# Minibinder design against a Spirurina Skp1-related protein

The target was a Skp1-related protein from Spirurina.

Target sequence: MTSETDITQSDKRSINLLSLDGEKITVDMDVISQSKTIKNMLTDLLIDQVDESQPAFDLPIELPAKTIKKVLEWCTHQAHLTVEAAKSEEERVWRQNFLALPDNKELFELVQAANYLDVSDLLSSGCKTISNHIKGKTVEELRAFFNIENDFTPEEEARIRAENAWCEM

Starting binder: MKRFKISLDPEQIYMLLIIIANYFIKKFEEEKEKDEEEKEETKELFEQLMLIMHVLKKYFPDDYDHFRKLFHEVFLQ

Predicted complex (target, then binder):
Amino acid sequence: MTSETDITQSDKRSINLLSLDGEKITVDMDVISQSKTIKNMLTDLLIDQVDESQPAFDLPIELPAKTIKKVLEWCTHQAHLTVEAAKSEEERVWRQNFLALPDNKELFELVQAANYLDVSDLLSSGCKTISNHIKGKTVEELRAFFNIENDFTPEEEARIRAENAWCEM
Amino acid sequence: MKRFKISLDPEQIYMLLIIIANYFIKKFEEEKEKDEEEKEETKELFEQLMLIMHVLKKYFPDDYDHFRKLFHEVFLQ
């Protein structure tokens, strides 16, 4: 009964992202344009000006395919949000679940990828998640969180606090 | 291309720490524009930055002085 398509005539171009491990990942331009890094690459190559009859372009990205796909999950979800939905409690829960990764290493890799690709909202959300993980932790607990094993000596800690005492005003 | 980045090495940990520090600095600047009792996050942000600074000094001492100067410029002291 509702099988009729709307008559929206927007032409969505696709590009292929070629991962570090050689996988080709096809993505719509409006999804990946959330990456300012990729957007700038396409502008510098004048690819964003080609007509819609062109075949998909291959753009090498120096990230593993697994990481690229995780970033694209975020971008795809965000591409469908209204401004009001972006502020909803449902969206807040979605972001928390998306970033509730089973391994801190995966979270760290995703944050680094968001920084490299300049996906601002993912980067901010990832950093906020890390901030929440480290809130209230001692130096020893933070070292475990980042997998770092040695302590500052008491002399080193005193020096660091002295050098930064102005921040405690 | 067949190189994998399957784990974080020391250089990746360093870059992650820089990314997090820049986030805290940005949040701290936003907190400076708030008035009065809305600055409860400022103390937490400072403590988190101090912890990051400890890690940077211990594991990346050659880069510590550069980052410390950036930190001081942001906090205007």

Every structure and binding outcome described here was predicted by computation, and none was measured.

## Binder helices 2 and 3

Round 1 made Q48V+L51D in the starting design, the initial lead. In helix 2, Q48 had hydrogen-bonded to target S131 and touched I134, while L51 lay against target V139 and L142. The pair was predicted to be harmful. No reliable pose emerged, plausibly because valine cannot make those hydrogen bonds and aspartate puts charge against a nonpolar patch.

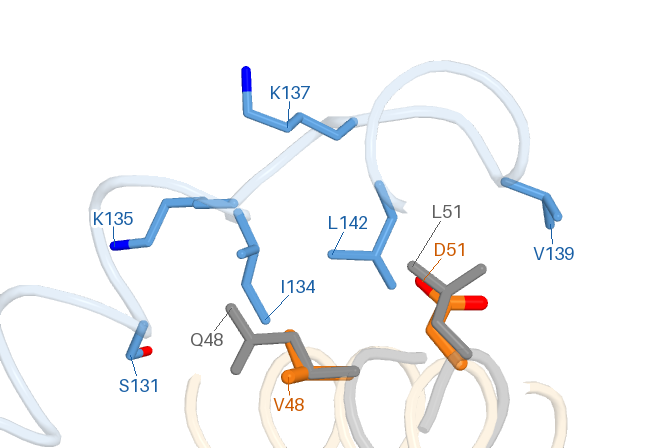
Q48V+L51D laid onto the earlier pose near target S131, I134, V139 and L142, with old side chains gray, new ones orange and target residues blue. In every panel, a dashed line is a polar contact in that particular model; only those that persist from model to model count as bonds in the text.

Round 2 tried K5H+F71I. K5, in the N-terminal loop, had no stable partner, and F71 in helix 3 rested on target W166 and C167. Predicted affinity was essentially unchanged, and the lead stayed. The binder shifted, with H5 still free and I71 only grazing W166, which suggests the aromatic contact was dispensable.

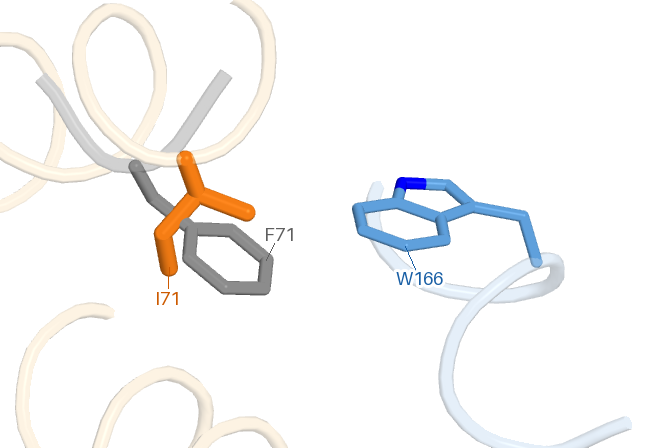
F71I beside target W166, with the old binder laid onto the new pose.

Round 3 combined R3K+H54L. R3 made no lasting contact, whereas H54 in helix 2 sat against target F152, E157 and I160. The mutations were predicted to be neutral and were not kept. The variant's pose was too uncertain to explain why.

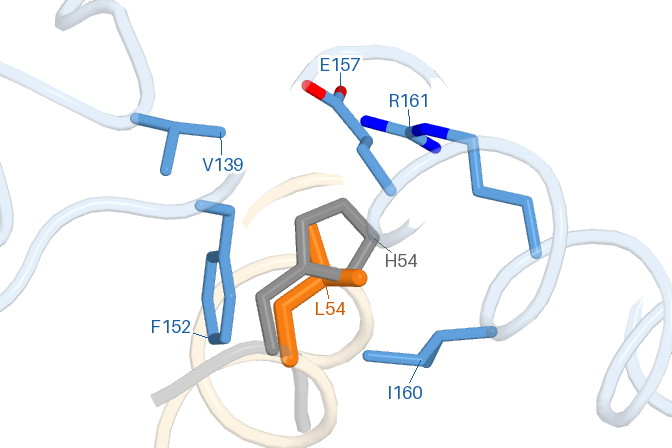
H54L near target F152, E157 and I160.

In round 4, H54I+R68H changed the same histidine along with an unengaged arginine in helix 3. This ranked about level with the current lead, which remained. I54 kept the histidine's partners and added target V139, H68 hydrogen-bonded to target N164, and binder K58 formed a salt bridge with target E156. These additions brought no clear benefit, and position 54 seemed tolerant of aliphatic side chains.

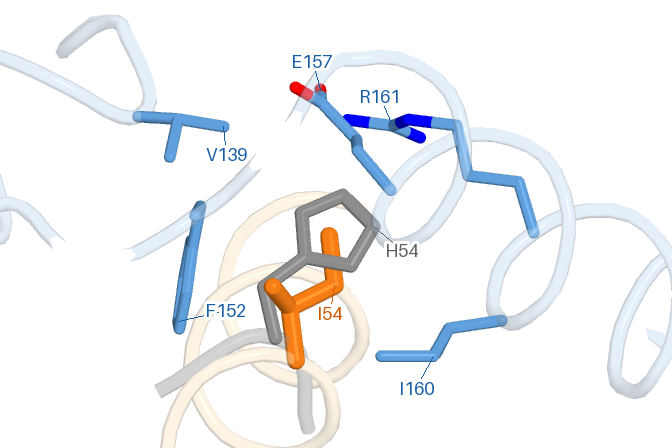
H54I among target V139, F152, E157 and I160.

Round 5, L51D+F75V, again replaced the leucine on target V139 and L142, now alongside a helix 3 residue with no regular contact. Predicted affinity was lower, and the binder could not be placed reliably. Both variants carrying D51 had lost ground, pointing to the cost of burying a charge, although neither tested it alone.

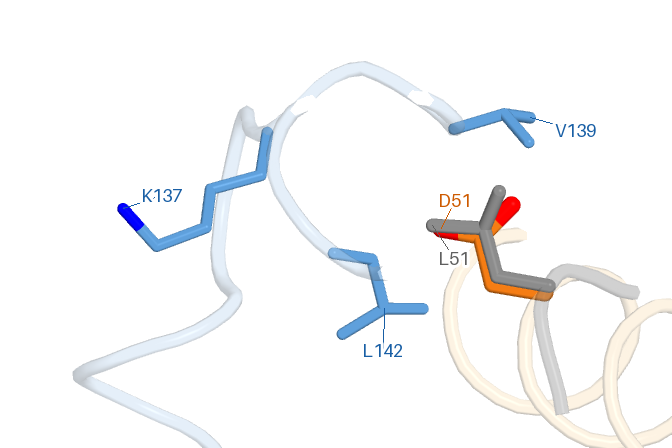
L51D laid onto the earlier pose near target K137, V139 and L142.

## The binding faces of helices 1 and 2

Round 6 introduced L16V+L17K in helix 1. L16 had nestled among target F108, V111, Q112 and F146, with L17 also touching F146. The change was predicted to impair binding and gave no dependable pose. Shortening one leucine and charging the other may have weakened the hydrophobic cover over F146.

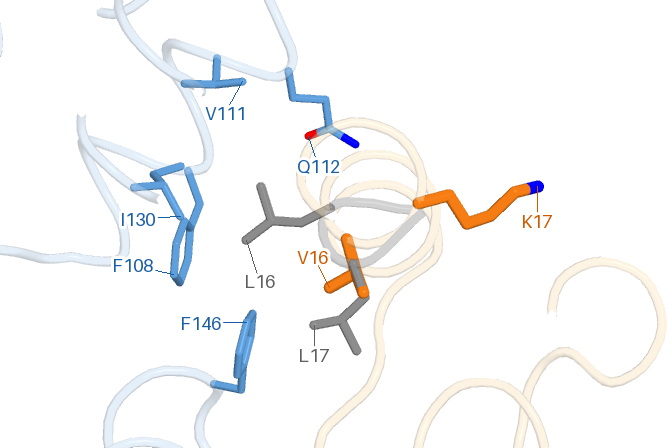
L16V+L17K near target F108, V111, Q112 and F146.

Round 7 paired I19L+E44M. I19 in helix 1 leaned on target Q112 and N115, and E44 in helix 2 formed a salt bridge with target K135. The variant ranked worse. Its placement was unresolved; methionine cannot preserve the salt bridge, but the different branching of leucine could also have mattered.

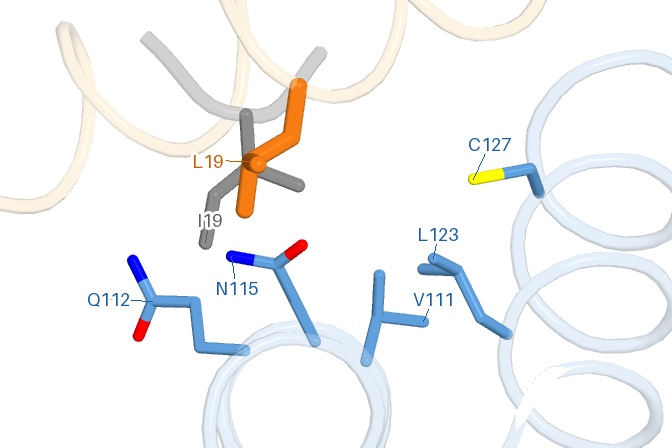
I19L near target Q112 and N115.

Round 8 tested Q48L+V55S in helix 2, replacing the glutamine bonded to target S131 and a valine touching target I148. Together they were predicted to be deleterious, and no trustworthy pose was found. As in round 1, position 48 had lost its hydrogen-bonding group, a possible shared cause, though serine also offered less nonpolar surface.

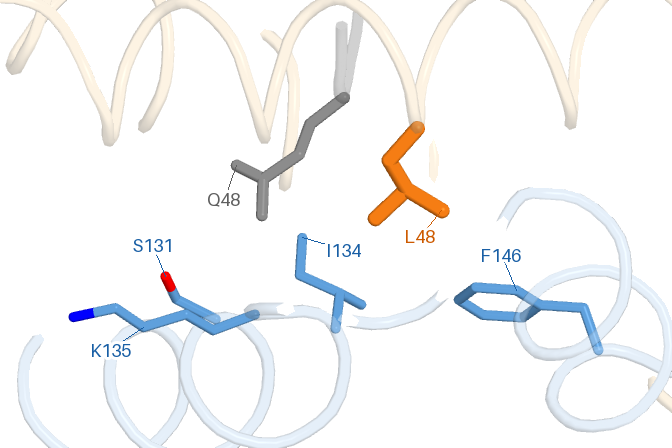
Q48L near target S131, I134 and K135.

Round 9 made L16I+L51F, altering the leucines that met target F108, V111, Q112 and F146 at one site and V139 and L142 at the other. The lead again held, as predicted affinity fell. The pose was uncertain, but both replacements were hydrophobic, so shape may have mattered. Isoleucine, like the earlier valine, branches close to the backbone, and phenylalanine is bulkier than leucine.

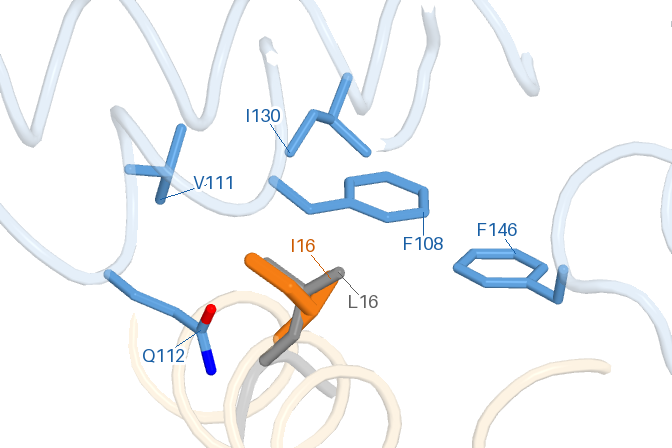
L16I near target F108, V111, Q112 and F146.

## The loop after helix 2 and the central contacts

Round 10 brought E30K+K57P. E30 in helix 1 had no consistent partner, while K57, in the loop after helix 2, lay near the like-charged target R159. The variant ranked far better and became the current lead. Neither new residue held a steady contact, but the binder repositioned. Binder E41 took over the salt bridge to target K135 from E44, and L45 also met that lysine. Q48 traded a hydrogen bond to target S131 for one to the K137 backbone, and L51 left target L142. Removing repulsion or stiffening the loop could explain the gain, though E30K may have contributed.

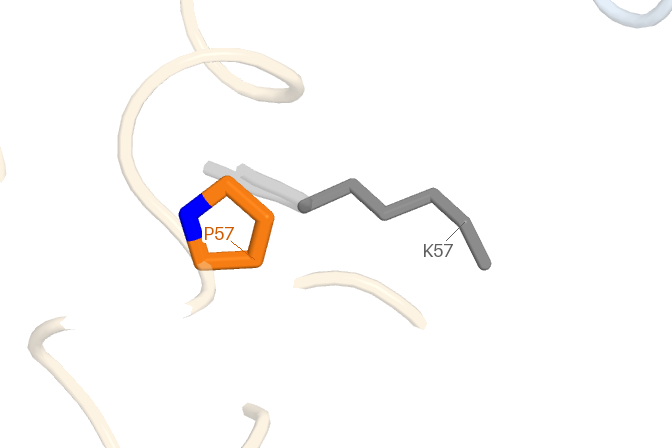
K57P, with the old binder laid onto the new pose and no target residue close enough to draw.

Round 11 added I20L+V55S to that lead. I20 in helix 1 touched target I130 and F146, and V55 now lay against target F152. The pair was predicted to improve binding and was carried forward. L20 kept both contacts and reached target C127, while S55 hydrogen-bonded to target R143. Either fuller packing or the polar contact could have helped. V55S had fared differently in round 8, with another companion mutation and before the pose changed.

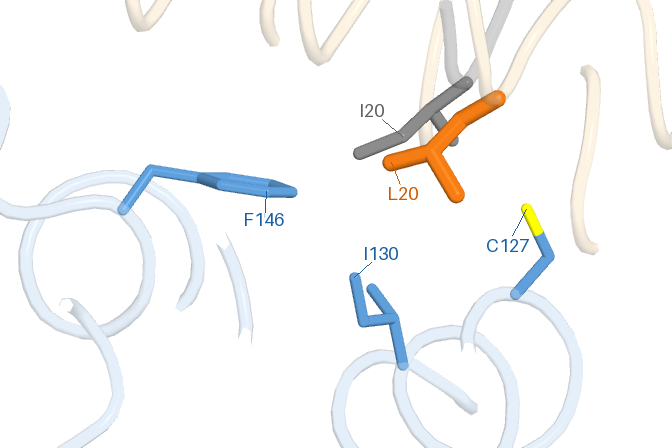
I20L against target C127, I130 and F146.

Round 12 tried F24N+F46H. F24 in helix 1 covered target S131 and I134, whereas F46 in helix 2 no longer engaged the target. This was predicted to be harmful. Neither replacement made a stable contact, and binder E41 and L45 lost their packing on target K135, although Y23 reached target K128. Losing the large nonpolar ring at position 24 probably loosened this patch.

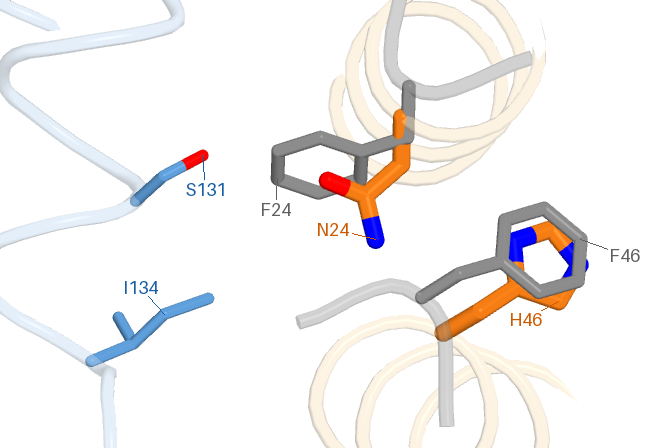
F24N+F46H, with target S131 and I134.

In round 13, L51Y+Y64E replaced the leucine on target V139 and a noncontacting tyrosine in helix 3. The result ranked worse than the current lead. Y51 retained V139 and added target N164, binder Y23 met target K128, and E64 stayed free. The contacts did not explain the loss, though an aromatic ring may have fitted poorly at position 51, as in round 9.

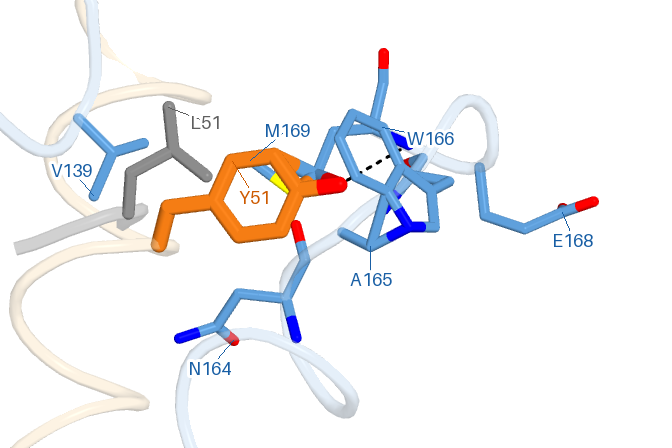
L51Y near target V139 and N164.

## The N-terminal loop and helix 1

Round 14 made S7R+Y64K. S7 in the N-terminal loop touched target E149, and Y64 remained out of contact. The mutations were predicted to be harmless but offered no gain, so the lead stood. R7 lay against E149 without forming a salt bridge, and K64 found no partner. This tolerance at position 64 cast further suspicion on L51Y, without excluding an effect of glutamate.

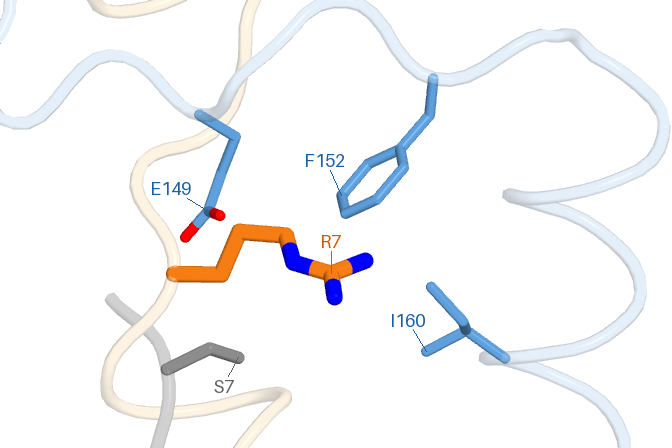
S7R near target E149, F152 and I160.

Round 15 combined L17F+E38L. L17 rested on target F146, and E38 in helix 2 had no lasting contact. Predicted affinity was higher, making this the current lead. F17 stayed on F146, and L38 remained unengaged. Elsewhere, binder Y23 met target K128, P57 met target F152, and S55 made a backbone hydrogen bond to target R143. Aromatic packing may have seated the binder more closely, but its effect was not separated from that of E38L.

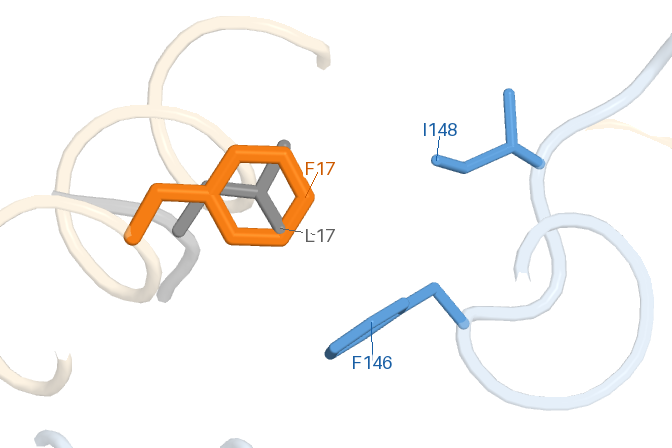
L17F beside target F146 and I148.

Round 16 tested I13Q+H66Y. I13 in helix 1 contacted target I148, while H66 in helix 3 had no steady partner. The pair was predicted to be deleterious. Q13 still touched I148, now joined by binder I6, and Y66 stayed free. However, S55 lost its backbone bond to target R143, and binder Y59 lost its packing on target D151. A polar amide was probably a poorer match for I148.

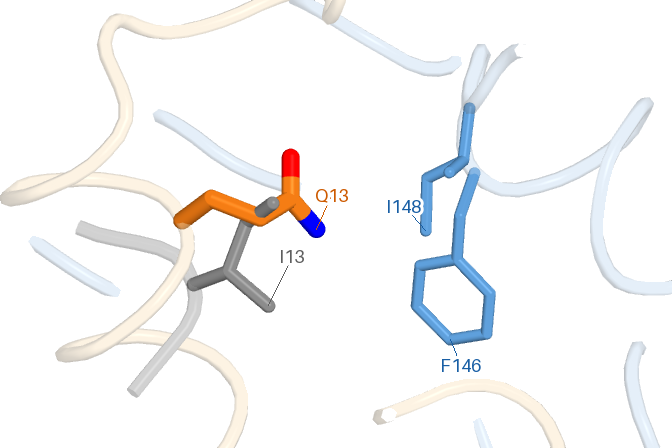
I13Q near target F146 and I148.

## What this target wants from a binder

The best design came from round 15, carried L17F+I20L+E30K+E38L+V55S+K57P, and ranked far better than the start, with a confidently predicted interface.

Final binder: MKRFKISLDPEQIYMLFIILANYFIKKFEKEKEKDEELKEETKELFEQLMLIMHSLPKYFPDDYDHFRKLFHEVFLQ

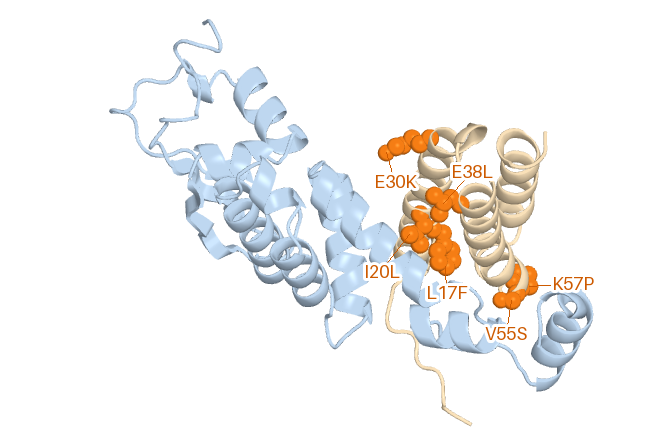
The whole final complex, with the target pale blue, the binder pale orange and side chains that differ from the start as orange spheres.

The predictions favor a hydrophobic face on helix 1. Binder L16, F17 and L20 surrounded target F146, with L16 also reaching target F108 and V111. Binder I13 met target I148, I19 met Q112 and N115, and F24 covered S131 and I134.

On helix 2, they favor an acidic side chain near target K135, supplied by E41, and a hydrogen-bonding Q48 facing the backbone of target I134 and K137. They also favor leucine at position 51 against target V139, a small polar S55 by target R143, and proline at position 57 beside target F152 and I160.

The substitutions to avoid, according to the predictions, are polar or charged residues at binder positions 13, 17 and 24, valine or isoleucine at 16, nonpolar residues at 48, and aspartate or aromatic rings at 51. A positive charge near target R159 also looks unfavorable. Because mutations always came in pairs, each of these preferences remains an inference.